# Mutating a nanobody against an integron-associated effector binding protein

The target was an integron-associated effector binding protein from the Terrabacteria group.

Target sequence: MEFKINPYIGAGRVLLGMTPNEVQEALGAYPKKKFRKFKDDDFETDSYEWCYVYYKEPGICEAIEFHAPSSVTFNEQNLLGRPYAEVRDILKQYDDTLQFEESGLTSIRFGFGLYAPFAGDEPSEPVEGVIVFEKGYYD

Starting nanobody, numbered sequentially along the chain: EVQLVESGGGLVQPGGSLRLSCVGSGRTLTFRNQGWYRQAPGQEPEFLARIEIFNPKQYADSVKGRFTISRDLAKSTVYLQMDYLKPEDTAVYYCNAWYALDEGDAWGQGTQVTVSS

Predicted complex (target, then binder):
């Protein structure tokens, strides 16, 4: 299943603002697990084969974190599993306002971020996660 | 299999600073989410700060502006810088870490912080 990023709308069939039941229908699957990241979280996170889905008040999708094995694309470019430096350099051509960190980057312009735990030390290591998030997620 | 060890606690005067460290066992441990909590005797644990791979750092109102969470993923270490310490900050400080979102968390044994003149 391919998850094409549509900035601030969603990826593939999964949309920001969906309820857990709507996400289940869109993916054609039940989550493998439901859990709380921290005991004091208000909402459970759904774990699917391809992603984690995060919810906020009143129970709507605020962000989707993709991990292997999944196909996540932005402008026809696969993001997961590629060397971070390659993806970073490609993304710089589309967004000159990227925010860089030791463990990845964030495109506020396009509403997604990359997780590469060794980005600062070993930028040839692969992108391990991609988050697609709602407008205002980092405010 | 995963063990967390806190260090850096101790006795400090009001207005002073301490830096706590929490080291995870195993270099292959990938910390996704990490946090700090504290517990005074007879009290429930209090959330202080958390850092997540895709979310902004979060702080409890009681420590915002005084405490700073940071981490070094290559060293499997999370830090809590505590400035402008008050007697009310006296507690045992615990770290936790979460390596896979659906695996549960691990907790350290705690380090005592005492703020007293």
């Amino acid at each position: 299943m391919e998850f094409k990023i549509n900035p601030y709308i969603g990826a593939g069939r999964v949309l920001l603002g969906m309820t857990p039941n709507e996400v289940q229908e869109a993916l054609g699957a039940y989550p493998k697990k439901k859990f709380r990241k921290f005991k004091d979280d208000d909402f459970e996170t759904d774990s699917y084969e391809w992603c984690y889905v995060y919810y906020k008040e009143p129970g709507i999708c605020e962000a989707i974190e993709f991990h292997a094995p999944s196909s996540v694309t932005f402008n026809e470019q696969n993001l997961l599993g590629r060397p971070y430096a390659e993806v970073r350099d490609i993304l710089k051509q589309y967004d000159d306002t990227l925010q860089f960190e030791e463990s990845g980057l964030t495109s506020i312009r396009f509403g997604f971020g990359l997780y590469a735990p060794f980005a600062g030390d070993e930028p040839s290591e692969p992108v391990e996660g991609v988050i697609v998030f709602e407008k205002g997620y980092y405010d | 299999e995963v063990q967390l060890v806190e260090s850096g606690g101790g006795l400090v005067q009001p207005g002073g600073s301490l830096r706590l460290s929490c080291v995870g066992s195993g270099r292959t441990l990938t910390f996704r989410n990490q946090g700090w909590y504290r517990q005074a005797p007879g009290q429930e644990p209090e959330f202080l700060a958390r850092i997540e791979i895709f979310n902004p750092k979060q702080y409890a109102d009681s420590v915002k502006g005084r405490f700073t969470i940071s981490r070094d993923l290559a060293k499997s270490t999370v830090y809590l810088q505590m400035d402008y310490l008050k007697p009310e900050d006296t507690a045992v400080y615990y770290c936790n870490a979460w390596y896979a979102l659906d695996e549960g968390d691990a907790w350290g044994q705690g380090t005592q912080v005492t703020v007293s003149s």

Nothing was measured in a lab: every structure and every outcome here is a computer prediction.

## Trial 1: Leu101 to Phe

Changing Leu101 to Phe in CDR3 left predicted affinity about where it was. Both side chains rested against the target's Phe35, Lys37, Tyr52 and Tyr54, suggesting that this largely aromatic patch accepts either hydrophobic residue. The starting design remained the current lead.

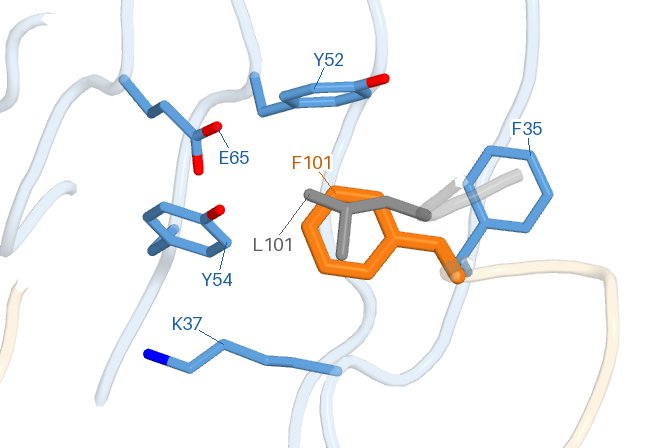
Leu101 to Phe, with the old side chain in gray, the new one in orange, and target residues including Phe35, Lys37, Tyr52 and Tyr54 in blue. Here and below, any dashes link polar atoms that lie close in one sampled model; the discussion ignores those that don't recur across predictions.

## Trial 2: Phe54 to Glu

The outcome of Phe54 to Glu was a large loss of predicted binding. This CDR2 ring had touched the target's Glu65, Leu114, Tyr115, Gly129, Val130 and Ile131. The variant could not be placed reliably, but burying a negative charge in that mostly nonpolar site would probably be costly.

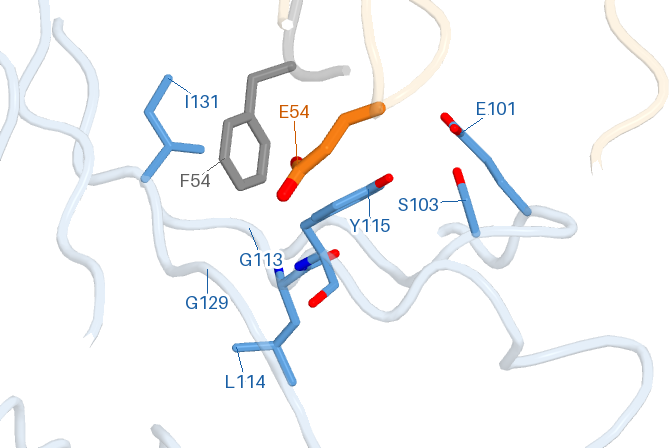
Phe54 to Glu, overlaid on the earlier design's pose, near target Leu114, Tyr115 and Ile131.

## Trial 3: Phe54 to Asn

For Phe54 to Asn, the computed verdict was detrimental. Of the ring's packing partners on the target, the smaller, polar Asn kept only Ile131. New contacts elsewhere apparently could not replace the lost hydrophobic packing.

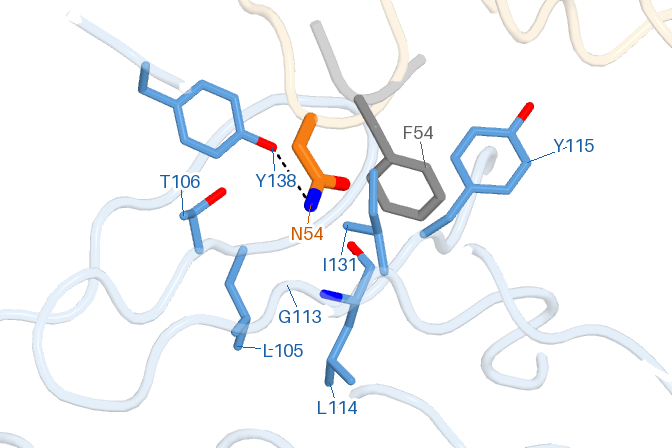
Phe54 to Asn among target Leu114, Tyr115, Ile131 and Tyr138.

## Trial 4: Ile53 to Phe

The prediction flagged Ile53 to Phe as an affinity loss. In CDR2, Ile53 had leaned on the target's Tyr115. A rigid ring may fit poorly there, but the variant's pose was too uncertain to show a cause.

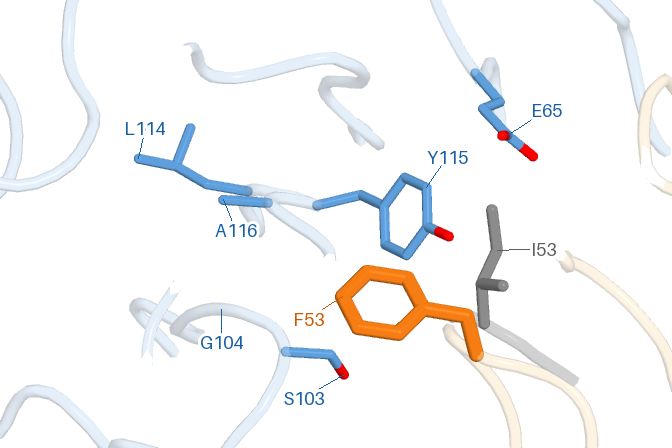
Ile53 to Phe near target Glu65, Ser103 and Tyr115.

## Trial 5: Asn33 to Phe

The Asn33 to Phe variant was predicted to bind less tightly than the current lead. This CDR1 Asn only grazed the target's Lys37, whereas Phe lay against both Lys37 and Phe38. Meanwhile, the binder's Phe54 lost touch with target Gly129 and Val130, though the contacts alone do not settle the cause.

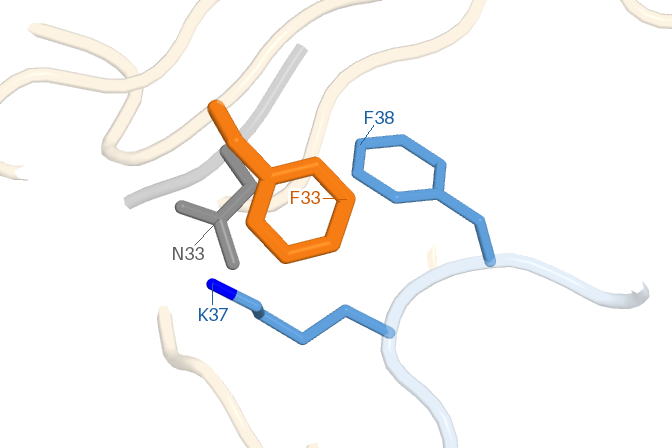
Asn33 to Phe beside target Lys37 and Phe38.

## Trial 6: Asn55 to Thr

With Asn55 to Thr in CDR2, modelled binding held steady. Asn had packed against the target's Tyr137 and hydrogen-bonded to it, while Thr merely brushed Tyr137 and Tyr138, so that bond seemed dispensable. The starting design was still the current lead.

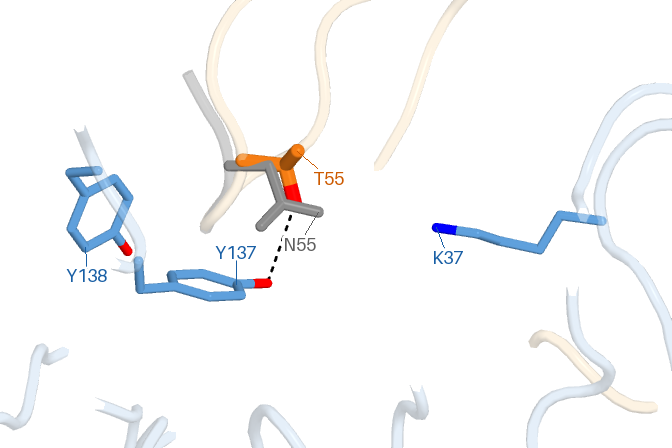
Asn55 to Thr near target Tyr137 and Tyr138.

## Trial 7: Thr30 to Arg

Mutating Thr30 to Arg in CDR1 improved predicted affinity. Thr had hardly reached the target's Tyr115. The longer Arg lay along target Pro117 and Phe118, hydrogen-bonded to the Pro117 backbone and formed a salt bridge with Asp121. Its reach and charged tip likely suited this loop, where nonpolar surface adjoins an acid.

The binder's Arg32 also gained a hydrogen bond to target Tyr54, although its Phe54 lost the same contacts as in trial 5. This variant became the current lead.

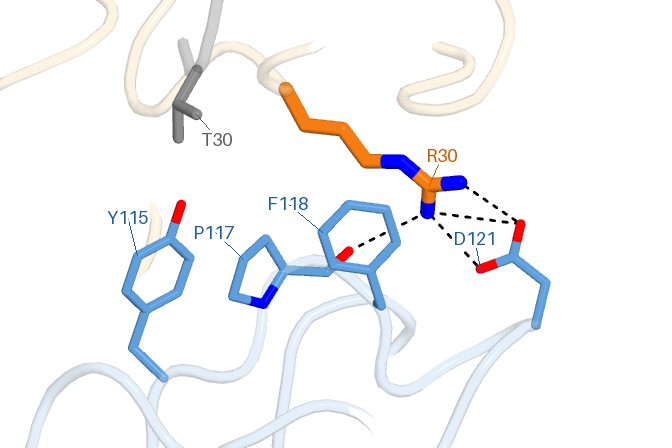
Thr30 to Arg with target Pro117, Phe118 and Asp121.

## Trial 8: Leu101 to Lys

Leu101 to Lys resulted in a loss of predicted binding and was dropped. Lys kept contact with target Tyr52 and hydrogen-bonded to the Ala68 backbone, but gave up Phe35, Lys37 and Tyr54. Since Phe had been tolerated here, the patch appeared to prefer a hydrophobic partner to a positive charge.

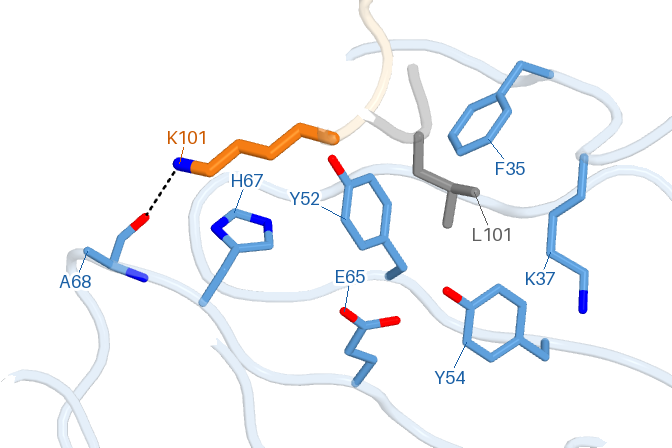
Leu101 to Lys among target Phe35, Lys37, Tyr52, Tyr54 and Ala68.

## Trial 9: Phe54 to Ser

The computed verdict on Phe54 to Ser was unfavorable. The backbone hydrogen bond to target Tyr138 survived, but all of the ring's packing vanished. Ser was presumably too small and polar to fill the site, and Phe stayed.

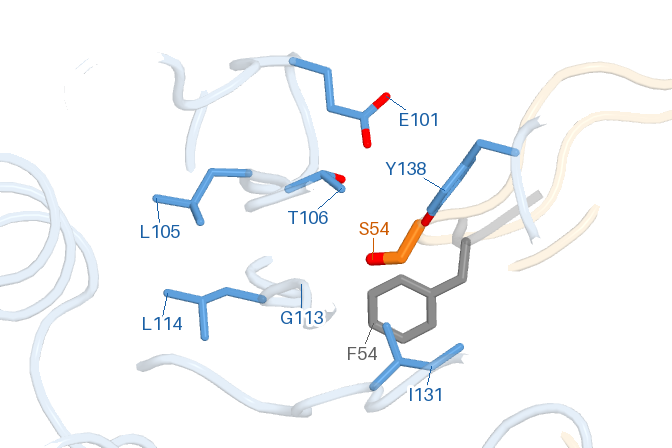
Phe54 to Ser near target Leu114, Ile131 and Tyr138.

## Trial 10: Arg32 to Tyr

Arg32 to Tyr in CDR1 registered as a predicted drop in affinity. Arg had made a salt bridge with target Glu65 and a hydrogen bond to Tyr54, whereas Tyr found no stable partner. The binder's Arg50 also lost its salt bridges to target Asp40 and Asp41. Weaker charge pairing was a plausible cause, and Arg32 was retained.

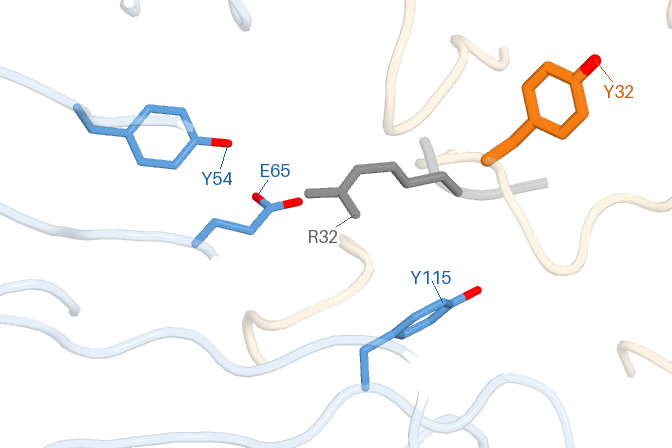
Arg32 to Tyr with target Tyr54, Glu65 and Tyr115.

## Trial 11: Pro56 to Arg

The Pro56 to Arg variant was expected to bind more tightly than the current lead. In CDR2, Pro had touched only the target's Tyr138. Arg kept that contact, added packing against Tyr137 and a hydrogen bond to its backbone, and formed a salt bridge with Glu62.

The binder's Phe54 also regained target Gly129 and Val130. Together these gains apparently outweighed a few lost contacts and the nearby positive charge of target Lys37. Arg56 joined Arg30 in the current lead.

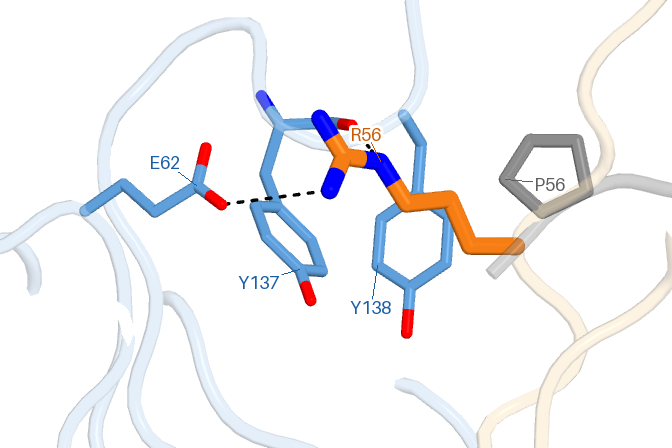
Pro56 to Arg with target Glu62, Tyr137 and Tyr138.

## Trial 12: Asn55 to Phe

With Asn55 to Phe, modelled binding deteriorated. By now Asn55 touched target Glu101 and hydrogen-bonded to Ser103. Phe traded that bond for packing against Glu101, Ser103 and Gly104. Given the earlier tolerance of Thr, this spot may favor a small polar residue. Asn stayed.

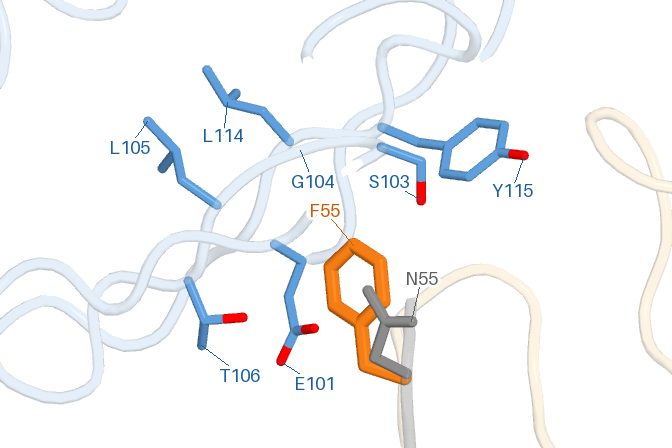
Asn55 to Phe beside target Glu101, Ser103 and Gly104.

## Trial 13: Ile53 to Arg

Changing Ile53 to Arg raised predicted affinity. Arg preserved the contact with target Tyr115, added a salt bridge to Glu65, and hydrogen-bonded through its backbone to Ser103. Unlike Phe, it offered a flexible chain with a positive tip, which probably suited the neighboring acid.

The binder's Arg27, Arg30 and Phe31 also gained contacts with target Phe118, Tyr115 and Pro117, respectively, while its Arg32 and Arg56 lost their salt bridges. The benefit may therefore reflect a wider rearrangement. Arg53 was carried forward.

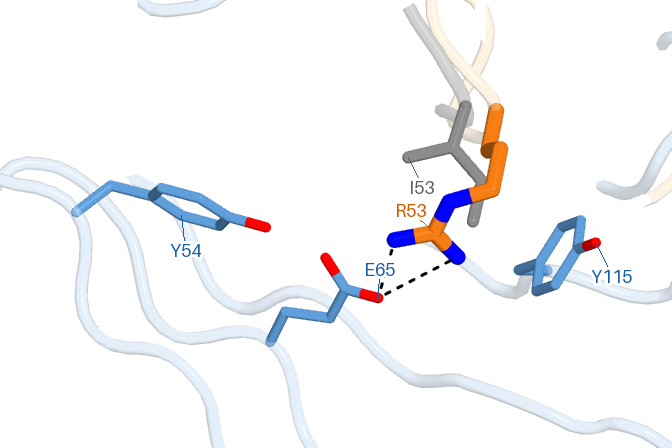
Ile53 to Arg with target Tyr54, Glu65 and Tyr115.

## Trial 14: Phe54 to Gly

The outcome of Phe54 to Gly was weaker predicted binding. Gly kept the backbone hydrogen bond to target Tyr138 but had no side chain to meet Leu114, Tyr115, Ile131 and their neighbors. As with Ser, the missing ring was the likely cause, and the mutation was discarded.

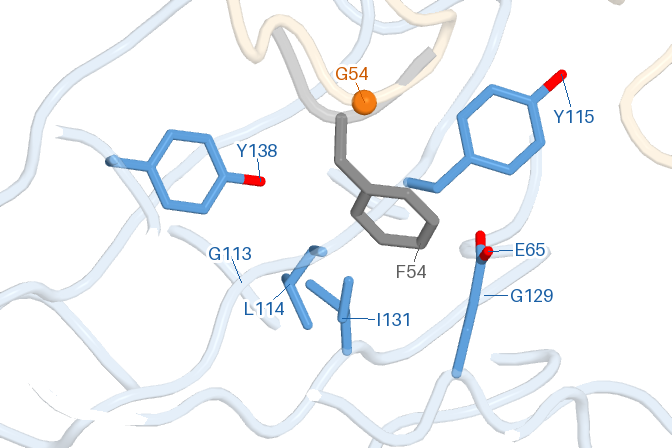
Phe54 to Gly among target Leu114, Tyr115, Ile131 and Tyr138.

## Trial 15: Arg30 to Lys

Arg30 to Lys came out as detrimental in the prediction. Lys kept the salt bridge to target Asp121 and the contact with Phe118, but lost both the packing and the hydrogen bond at Pro117. Several polar contacts shifted elsewhere too. Charge alone seemed insufficient without Arg's broad guanidinium group, and Arg30 stayed.

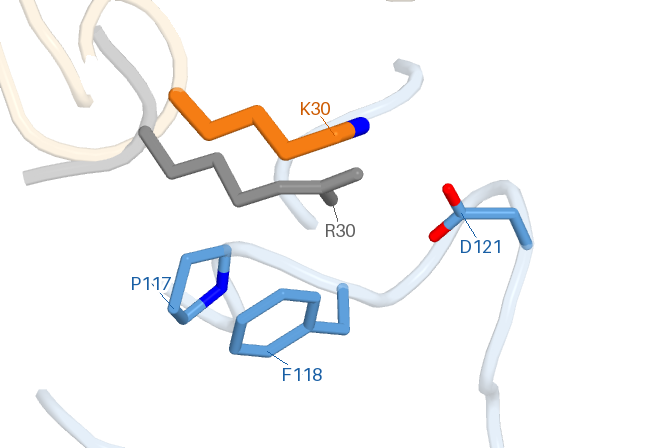
Arg30 to Lys with target Pro117, Phe118 and Asp121.

## Trial 16: Trp98 to Phe

Trp98 to Phe in CDR3 was flagged as making little difference to predicted affinity. Both rings rested on target Phe38, though only Trp hydrogen-bonded to the Lys37 backbone. That bond apparently added little, and the current lead was unchanged.

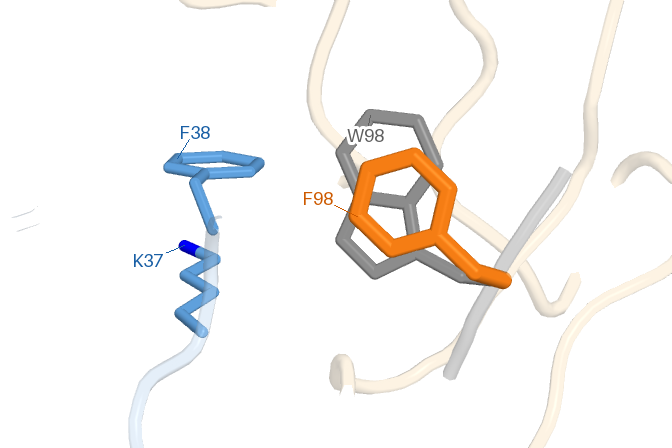
Trp98 to Phe beside target Lys37 and Phe38.

## Trial 17: Asp102 to Thr

The Asp102 to Thr variant was predicted to bind about as tightly as the current lead. This CDR3 Asp only skimmed target Phe35 and Arg36, and Thr made no lasting contact, so there was probably little to lose. Asp102 was kept.

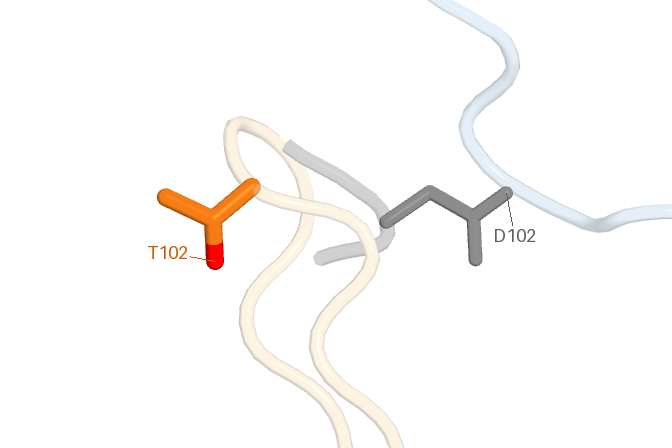
Asp102 to Thr, with the old binder overlaid on the new pose and no target residue close enough to draw.

## The final design

The best design combined Thr30 to Arg, Pro56 to Arg and Ile53 to Arg. It was predicted to bind far better than the starting nanobody, with a confidently modelled interface.

Final sequence: EVQLVESGGGLVQPGGSLRLSCVGSGRTLRFRNQGWYRQAPGQEPEFLARIERFNRKQYADSVKGRFTISRDLAKSTVYLQMDYLKPEDTAVYYCNAWYALDEGDAWGQGTQVTVSS

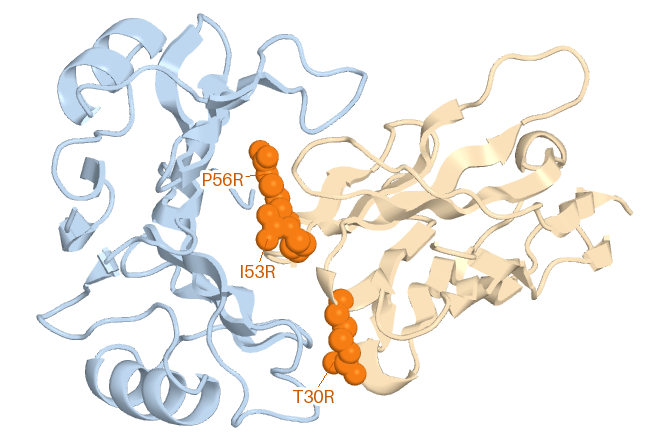
The final complex, with the target in pale blue, the binder in pale orange and the side chains that differ from the start as orange spheres.

## What this target wants from a binder

The predictions favor a hydrophobic anchor at binder position 54, against the target strands carrying Leu114, Tyr115 and Ile131. Phe beat Asn, Ser, Gly and especially Glu, although no other large hydrophobic residue was tried. Position 101 also favors a nonpolar side chain, with Leu or Phe meeting target Phe35 and Tyr52.

Around these anchors, the predictions favor Arg where it can combine packing with polar bonds: position 30 at target Pro117, Phe118 and Asp121, position 53 at Glu65 and Tyr115, and position 56 at Tyr137 and Tyr138. The binder's Arg50 and Glu52 paired with target Asp40 and Lys37 but were never varied. Thr at 55, Phe at 98 and Thr at 102 were tolerated without benefit.

The predictions argue against small or polar residues at 54, Lys at 30 or 101, Tyr in place of Arg32, and Phe at 33, 53 or 55. Added bulk appeared to help only where its chemistry matched the neighboring target surface.